Scientist: The target is a bacterial type II toxin-antitoxin system death-on-curing family toxin.

Target sequence: MTALPRFLSADIAIAVHDRQLAEHGGPAGVKDMGLLESAMARPVNKHAHGEEDLCALAAAYAYGIARNHPFVDGNKRTAWVIARLFLKLNAVEIIFEKVDAIEVVLALAAGECPENALAAWFQTRVVVE

Starting minibinder: DEDDDEDDDDLDEDDKHINKIARLLIKAYAKQEDDDDDNDKDRKERAKKLMKEYKKFLKDVFKEWPGQ

Backbone model:
Amino acid sequence: MTALPRFLSADIAIAVHDRQLAEHGGPAGVKDMGLLESAMARPVNKHAHGEEDLCALAAAYAYGIARNHPFVDGNKRTAWVIARLFLKLNAVEIIFEKVDAIEVVLALAAGECPENALAAWFQTRVVVE
Amino acid sequence: DEDDDEDDDDLDEDDKHINKIARLLIKAYAKQEDDDDDNDKDRKERAKKLMKEYKKFLKDVFKEWPGQ
């Protein structure tokens, strides 16, 4: 009936993170694979429990990565890229200013942005039509 | 002509990682091409198109989060 969302796996998140390090430098590595797998499972679990909103699922990716800190470095950038990639893969277009994206991800990582506020941040930026 | 150390490695520092991500996305999400069309050339060409599309998107997304 409804198509399943296209979810991202931990190996995709690792490849995204590797790209961030190749571009920006920084110490390599997954600090904790269990925390990464937990972060990547979060949107799948929310969807399994009835969450249908793709923006909420994207927020769950970014929240999980930014809060769990599974990588040695680059967690904020990876959190953003994974959420953006998820939305794009699921045909959700958003429009935003780069500075606003940085600010929301910094707030998220500092524990100052609840997951549902991040979901609303995406939801209010969806381009309809 | 290509260089000795496969010049692609420097150009591909971004492309190599982006290629890997794009291949993972294609493996996970691209619908199987029509099997009834046993034309390997067509399947290969569609995969090339998806690869190009995902690579472009990935380059744009990585460019959005700079740098700074």

All the structures and effects we discuss come from computer prediction, not measurement.

What happens with asparagine in place of the binder's Asp14 and serine in place of Pro66?

Colleague: The pair is predicted to be neutral, so we keep the starting design. Asn14, in the first helix, still rests against the target's Arg19 but loses the salt bridge, which seems dispensable. Ser66, in a loop, only grazes the target.

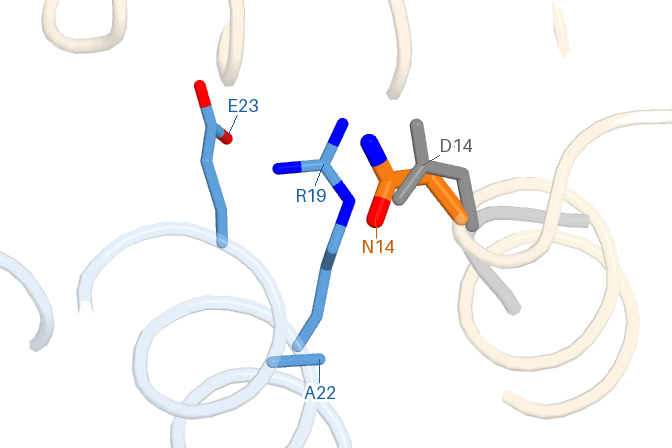
Asparagine in place of Asp14 near target Arg19, Ala22 and Glu23, with the old side chain gray, the new one orange and target residues blue. Only one of the repeated predictions is pictured each time, with dashes for its possible hydrogen bonds; the discussion ignores those that don't recur across predictions.

Scientist: And leucine in place of Phe62, in the second helix?

Colleague: Predicted affinity is about the same. The smaller side chain keeps the target's Arg19 and Val81 but loses Val16 and Gln20. New contacts elsewhere, including a salt bridge from binder Asp15 to Arg19, may compensate.

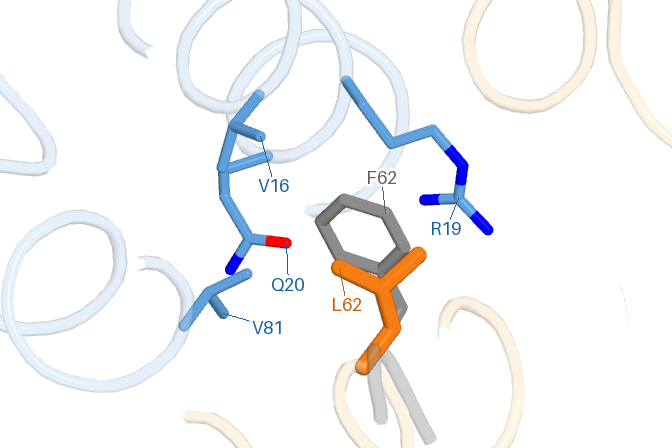
Leucine in place of Phe62, with target Val16, Arg19, Gln20 and Val81.

Scientist: What about threonine in place of Asp14?

Colleague: That is predicted to be neutral too. Thr14 gives up the salt bridge and lies against the target's Arg19, Ala22 and Glu23. Again, the negative charge looks optional.

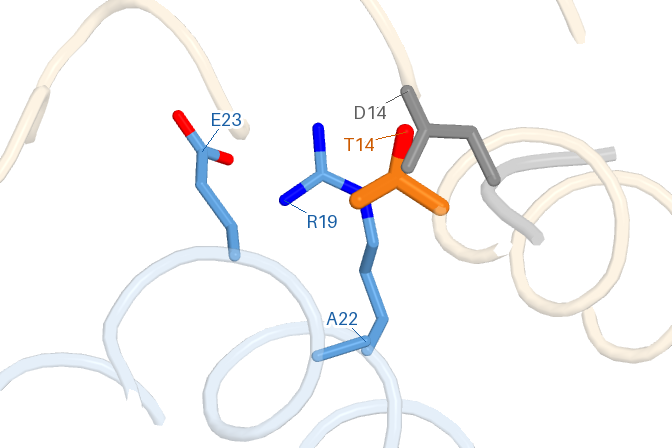
Threonine in place of Asp14, beside target Arg19, Ala22 and Glu23.

Scientist: Glycine in place of Lys63, with aspartate in place of Glu64?

Colleague: Predicted affinity is far lower, and the binder can't be placed reliably. Previously, Lys63 brushed the target's Lys98 and Glu64 formed a salt bridge with its Arg84. Glycine might loosen the end of the second helix, and aspartate has less reach, but their effects can't be separated.

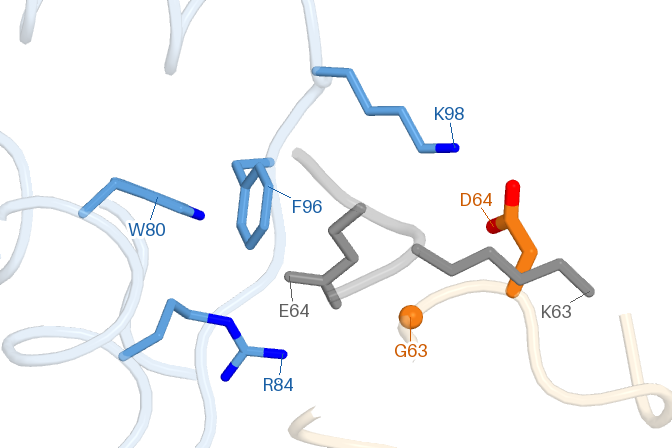
Glycine in place of Lys63 and aspartate in place of Glu64, overlaid on the earlier pose near target Arg84 and Lys98.

Scientist: How about aspartate in place of His17 and isoleucine in place of Leu25?

Colleague: No real change in affinity is expected. Asp17 keeps the target's Arg19, without forming a salt bridge, and loses Asp18. Ile25 settles against target Leu85, which the leucine only skimmed.

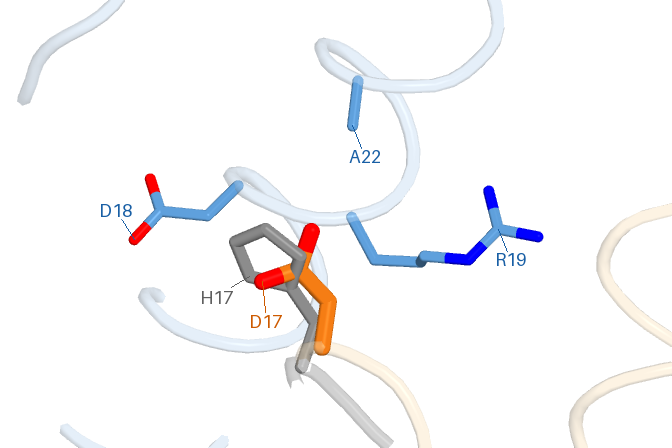
Aspartate in place of His17, near target Asp18 and Arg19.

Scientist: Glutamine in place of Leu25, and leucine in place of Phe57?

Colleague: These are predicted to be neutral together. Gln25 meets the target's Ile12 and Leu89, while Leu57 keeps Lys88 but loses Leu85. This hydrophobic patch apparently tolerates a polar neighbor.

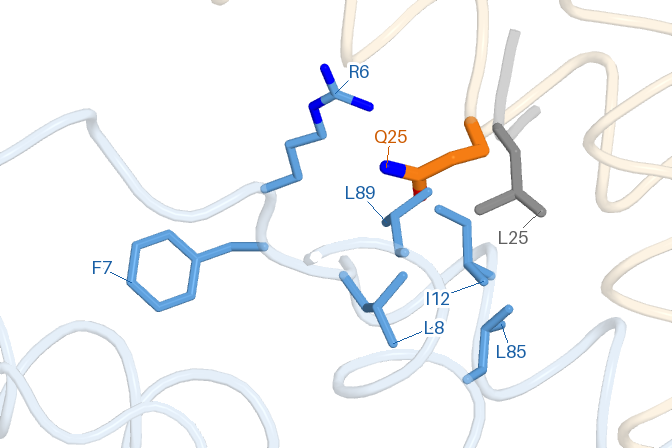
Glutamine in place of Leu25, with target Ile12, Leu85 and Leu89.

Scientist: Valine in place of Leu58, plus methionine in place of Glu64?

Colleague: Predicted affinity barely moves. The shorter Val58 loses the target's Leu85, though binder Val61 picks it up. Met64 trades the salt bridge for packing against target Arg84 and Phe96, so position 64 seems not to require an acid.

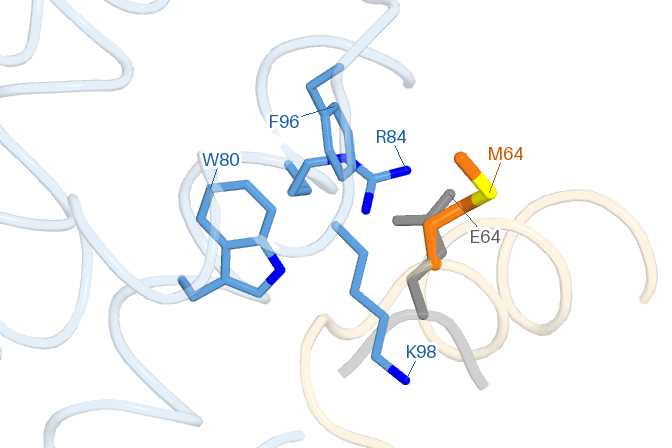
Methionine in place of Glu64, near target Arg84 and Phe96.

Scientist: What do leucine in place of His17 and glycine in place of Asp34 do?

Colleague: They are expected to enhance affinity, and this design becomes the running best. Leu17 touches the target's Asp18 and Arg19, as histidine did, while loop position 34 has no stable contact either way. Binder Ile18 now reaches Arg19, and Gln32 reaches Arg6. Leucine may suit the nonpolar stem of Arg19, but neither mutation can be credited alone.

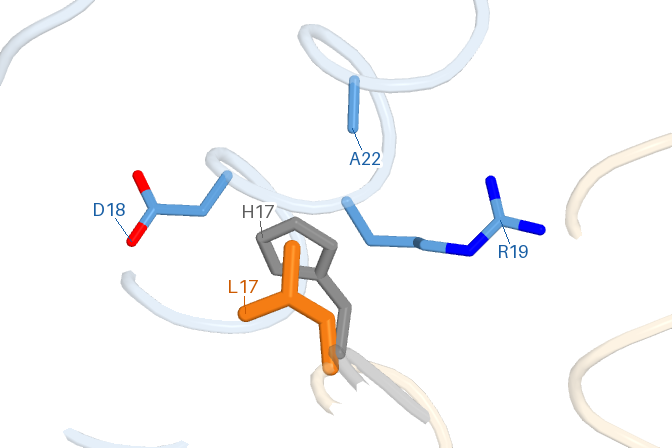
Leucine in place of His17, beside target Asp18 and Arg19.

Scientist: On that background, phenylalanine in place of Leu24 and glutamate in place of Tyr54?

Colleague: Predicted affinity is lower. Phe24 keeps the target's Ile12 and exchanges Asp11 for Leu8 and Leu89, while Glu54 replaces packing on Lys88 with a salt bridge. However, binder Tyr29 loses its hold on target Arg6. Perhaps the bulkier ring nudges the first helix aside.

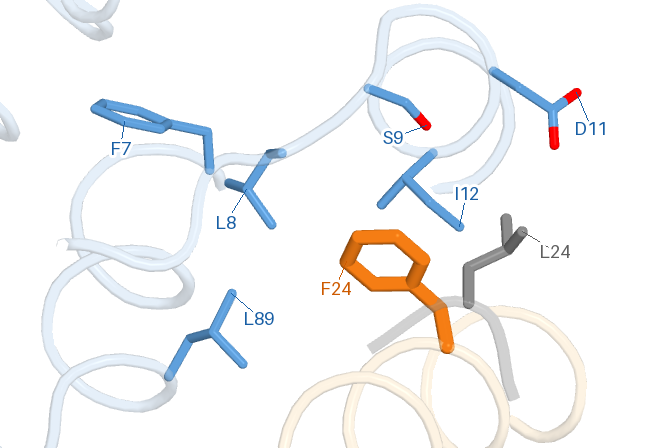
Phenylalanine in place of Leu24, with target Leu8, Asp11, Ile12 and Leu89.

Scientist: Methionine in place of Leu17, with alanine in place of Ile18?

Colleague: That combination is expected to hurt. Met17 stays on the target's Arg19 and shifts from Asp18 to Val16, but Ala18 no longer reaches Arg19. Less nonpolar cover for that arginine is a plausible cause.

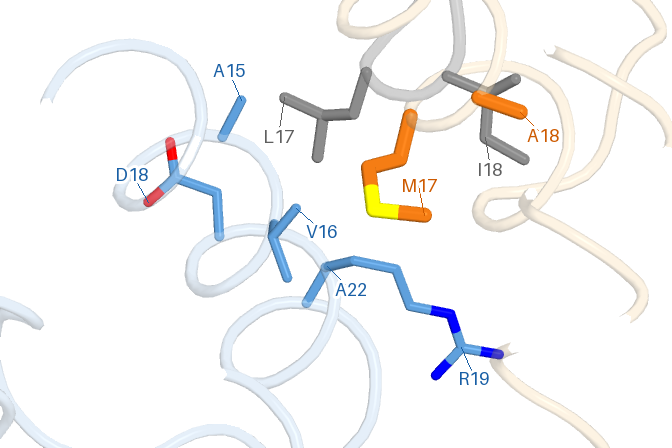
Methionine in place of Leu17 and alanine in place of Ile18, near target Val16, Asp18 and Arg19.

Scientist: And phenylalanine in place of both Leu17 and Ile21?

Colleague: It is predicted to be deleterious. Phe17 takes over the target's Ala15 and Val16, where Ile21 sat, and Phe21 moves to Ile12 and Leu85. Binder Ile18 loses Arg19, and Tyr29 loses its backbone hydrogen bond to target Arg6. Two rings may crowd this helix face.

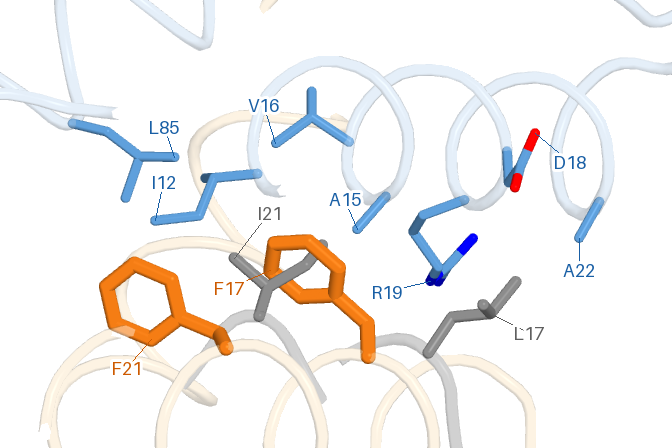
Phenylalanine in place of Leu17 and Ile21, with target Ile12, Ala15, Val16, Arg19 and Leu85.

Scientist: Glutamine in place of Glu53, and isoleucine in place of Leu58?

Colleague: Predicted affinity matches the running best. Gln53 drops the salt bridge to the target's Lys88, and Ile58 only brushes Leu85. A new backbone hydrogen bond from binder Phe62 to target Arg77 may offset these losses.

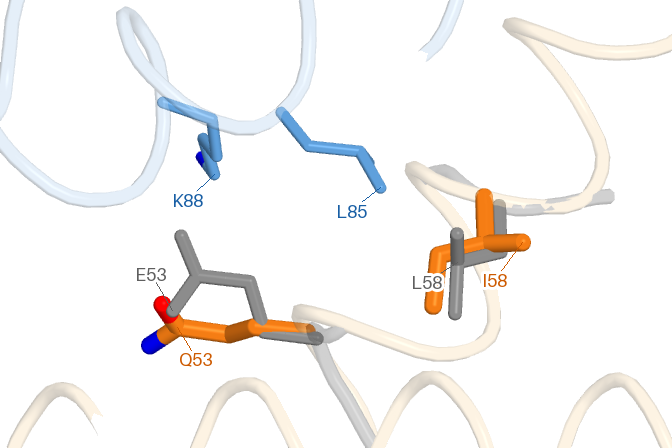
Glutamine in place of Glu53 and isoleucine in place of Leu58, near target Leu85 and Lys88.

Scientist: What if glutamine in place of Glu53 comes with lysine in place of Glu64?

Colleague: The predicted effect is again neutral. Glu64 engaged the target's Trp80, Arg84 and Phe96, whereas Lys64 lies against Glu23. Salt bridges to both Lys88 and Arg84 disappear, suggesting that neither is essential.

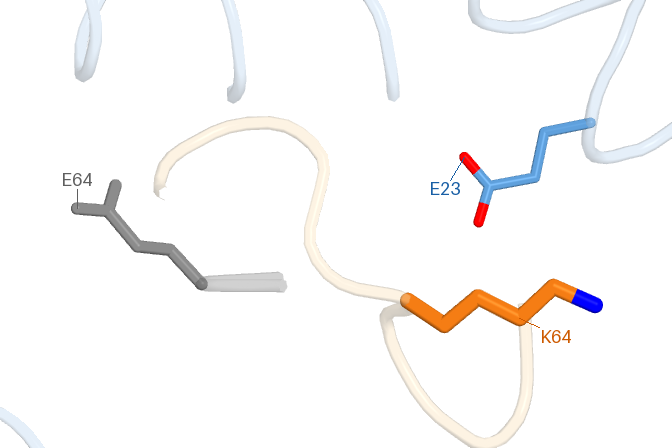
Lysine in place of Glu64 near target Glu23, with the old binder overlaid on the new pose.

Scientist: Arginine in place of Leu58, and valine in place of Trp65?

Colleague: These are expected to reduce affinity sharply, and no trustworthy pose emerges. Leu58 sat against the target's Leu85, and Trp65 against Arg77, Trp80, Ile102 and Val105. Arginine could bring bulk and charge to a hydrophobic spot, and valine may be too short for its site. Either or both could be responsible.

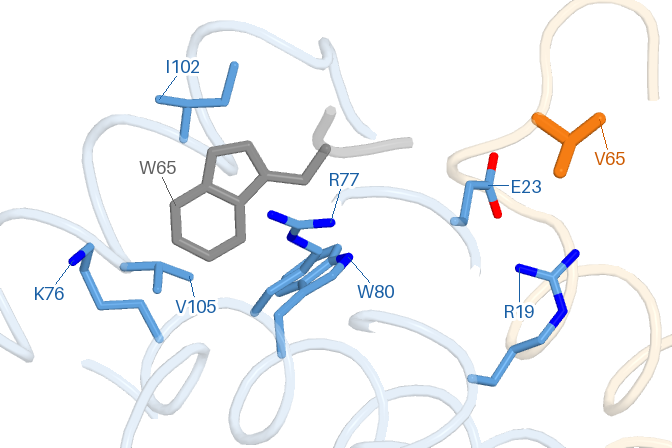
Valine in place of Trp65, overlaid on the earlier pose with target Arg77, Trp80, Ile102 and Val105.

Scientist: Phenylalanine in place of Tyr29, with glycine in place of Gln68?

Colleague: Predicted affinity holds steady. Phe29 still lies against the target's Arg6 and Leu89, though the hydrogen bond goes, so the ring probably matters more than the hydroxyl. Position 68 makes only glancing contact either way.

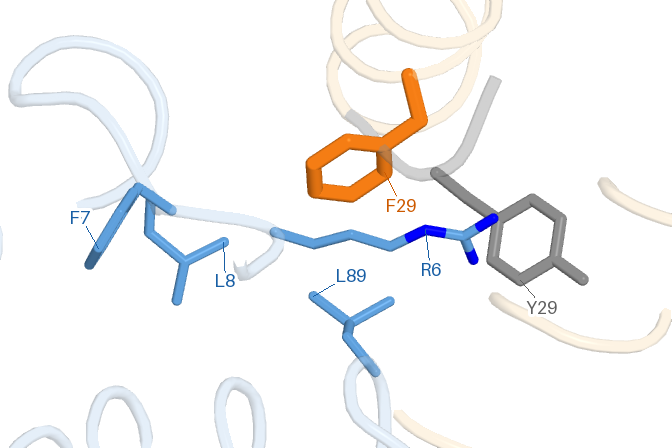
Phenylalanine in place of Tyr29, beside target Arg6 and Leu89.

Scientist: Tyrosine in place of Phe57, and phenylalanine in place of Leu58?

Colleague: Predicted affinity is much lower. Tyr57 keeps the target's Lys88 but loses Arg84 and Leu85, while Phe58 stays on Leu85. In the binder's first helix, Leu17, Ile18 and Leu25 each lose a contact, hinting that the added bulk disturbs how both helices sit.

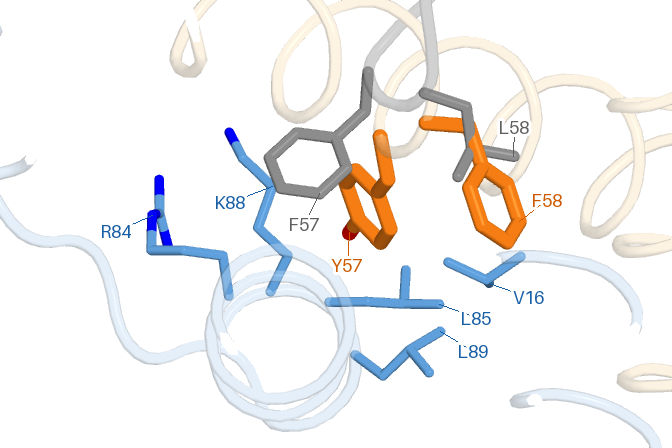
Tyrosine in place of Phe57 and phenylalanine in place of Leu58, with target Arg84, Leu85 and Lys88.

Scientist: Isoleucine in place of Val61?

Colleague: It is predicted to be neutral. The larger side chain keeps the target's Val81 and also reaches Arg84, with no evident benefit.

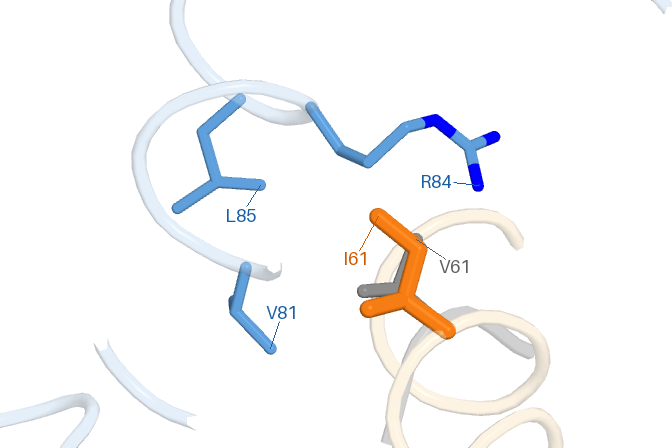
Isoleucine in place of Val61, near target Val81 and Arg84.

Scientist: Leucine in place of Glu53, together with tyrosine in place of Phe57?

Colleague: This pair is expected to help, and it becomes the running best. Leu53 gives up the salt bridge to the target's Lys88 and has no lasting contact. Tyr57 lies against Lys88 and Leu89, and binder Tyr54 regains Leu89. Since Tyr57 appears in both designs, Phe58 looks the likelier cause of the earlier drop, though the present gain can't be assigned to one mutation.

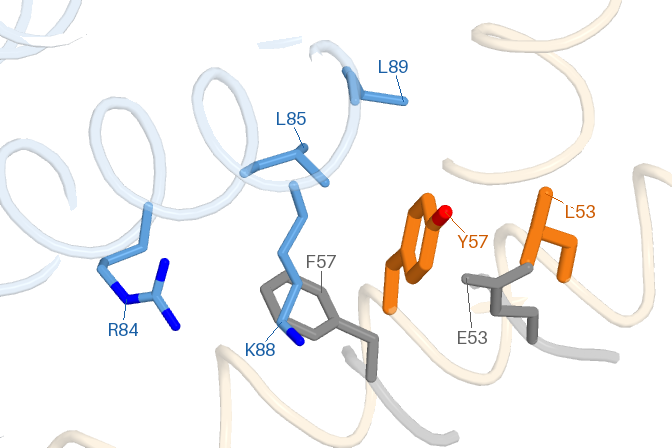
Leucine in place of Glu53 and tyrosine in place of Phe57, with target Lys88 and Leu89.

Scientist: And leucine in place of Trp65?

Colleague: Predicted affinity is higher, so we carry it forward. Leu65 keeps the tryptophan's contacts with the target's Arg77, Trp80, Ile102 and Val105, and adds Ala101 and a backbone hydrogen bond to Arg77. Binder Glu64 also settles against Trp80. Leucine may fit more snugly than tryptophan while reaching farther than valine.

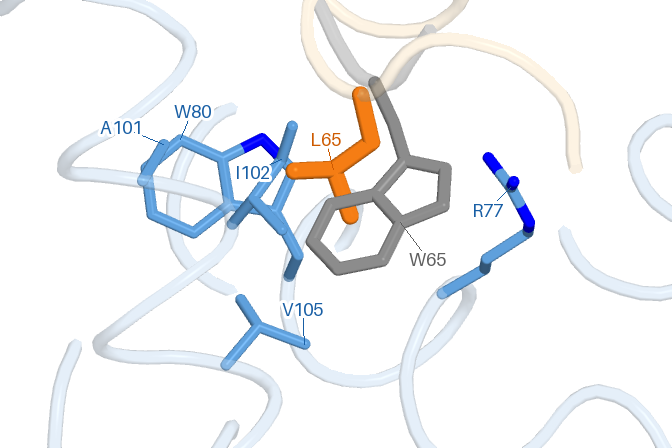
Leucine in place of Trp65, among target Arg77, Trp80, Ala101, Ile102 and Val105.

Scientist: Which design is best overall?

Colleague: That last one, with predicted affinity far above the start and a confidently modelled interface. It carries Leu17, Gly34, Leu53, Tyr57 and Leu65.

Final sequence: DEDDDEDDDDLDEDDKLINKIARLLIKAYAKQEGDDDDNDKDRKERAKKLMKLYKKYLKDVFKELPGQ

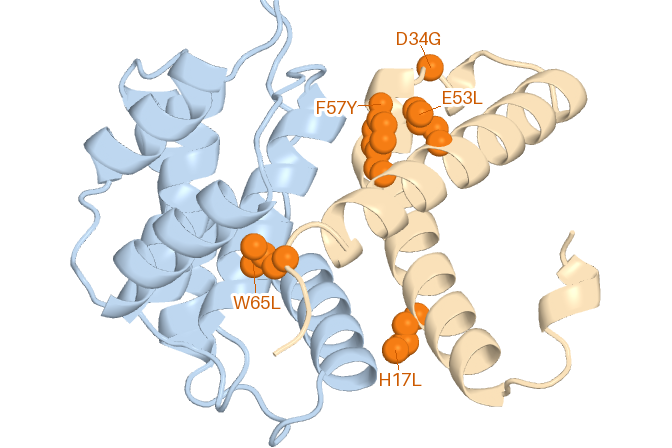
The final complex, with the target pale blue, the binder pale orange and side chains that differ from the start as orange spheres.

Scientist: So what does this target want from a binder?

Colleague: The predictions favor mostly nonpolar side chains of well-matched size. On the binder's first helix, that means Leu17 and Ile18 against the target's Arg19, Ile21 on Ala15 and Val16, Leu24 on Ile12, and an aromatic ring at 29 by Arg6 and Leu89.

On the second helix, they favor tyrosines at 54 and 57 near the target's Lys88 and Leu89, an aliphatic residue at 58 facing Leu85, and hydrophobic residues at 61 and 62 over Val81. Leucine at 65, beside target Trp80, Ile102 and Val105, is the one predicted gain traced to a single mutation.

Salt bridges from binder positions 14, 53 and 64 look optional. The predictions argue against large rings at 17, 21, 24 and 58, arginine at 58, shrinking 18 to alanine or 65 to valine, and glycine at 63 with aspartate at 64. Each of those warnings comes from paired mutations, so the individual culprits remain uncertain.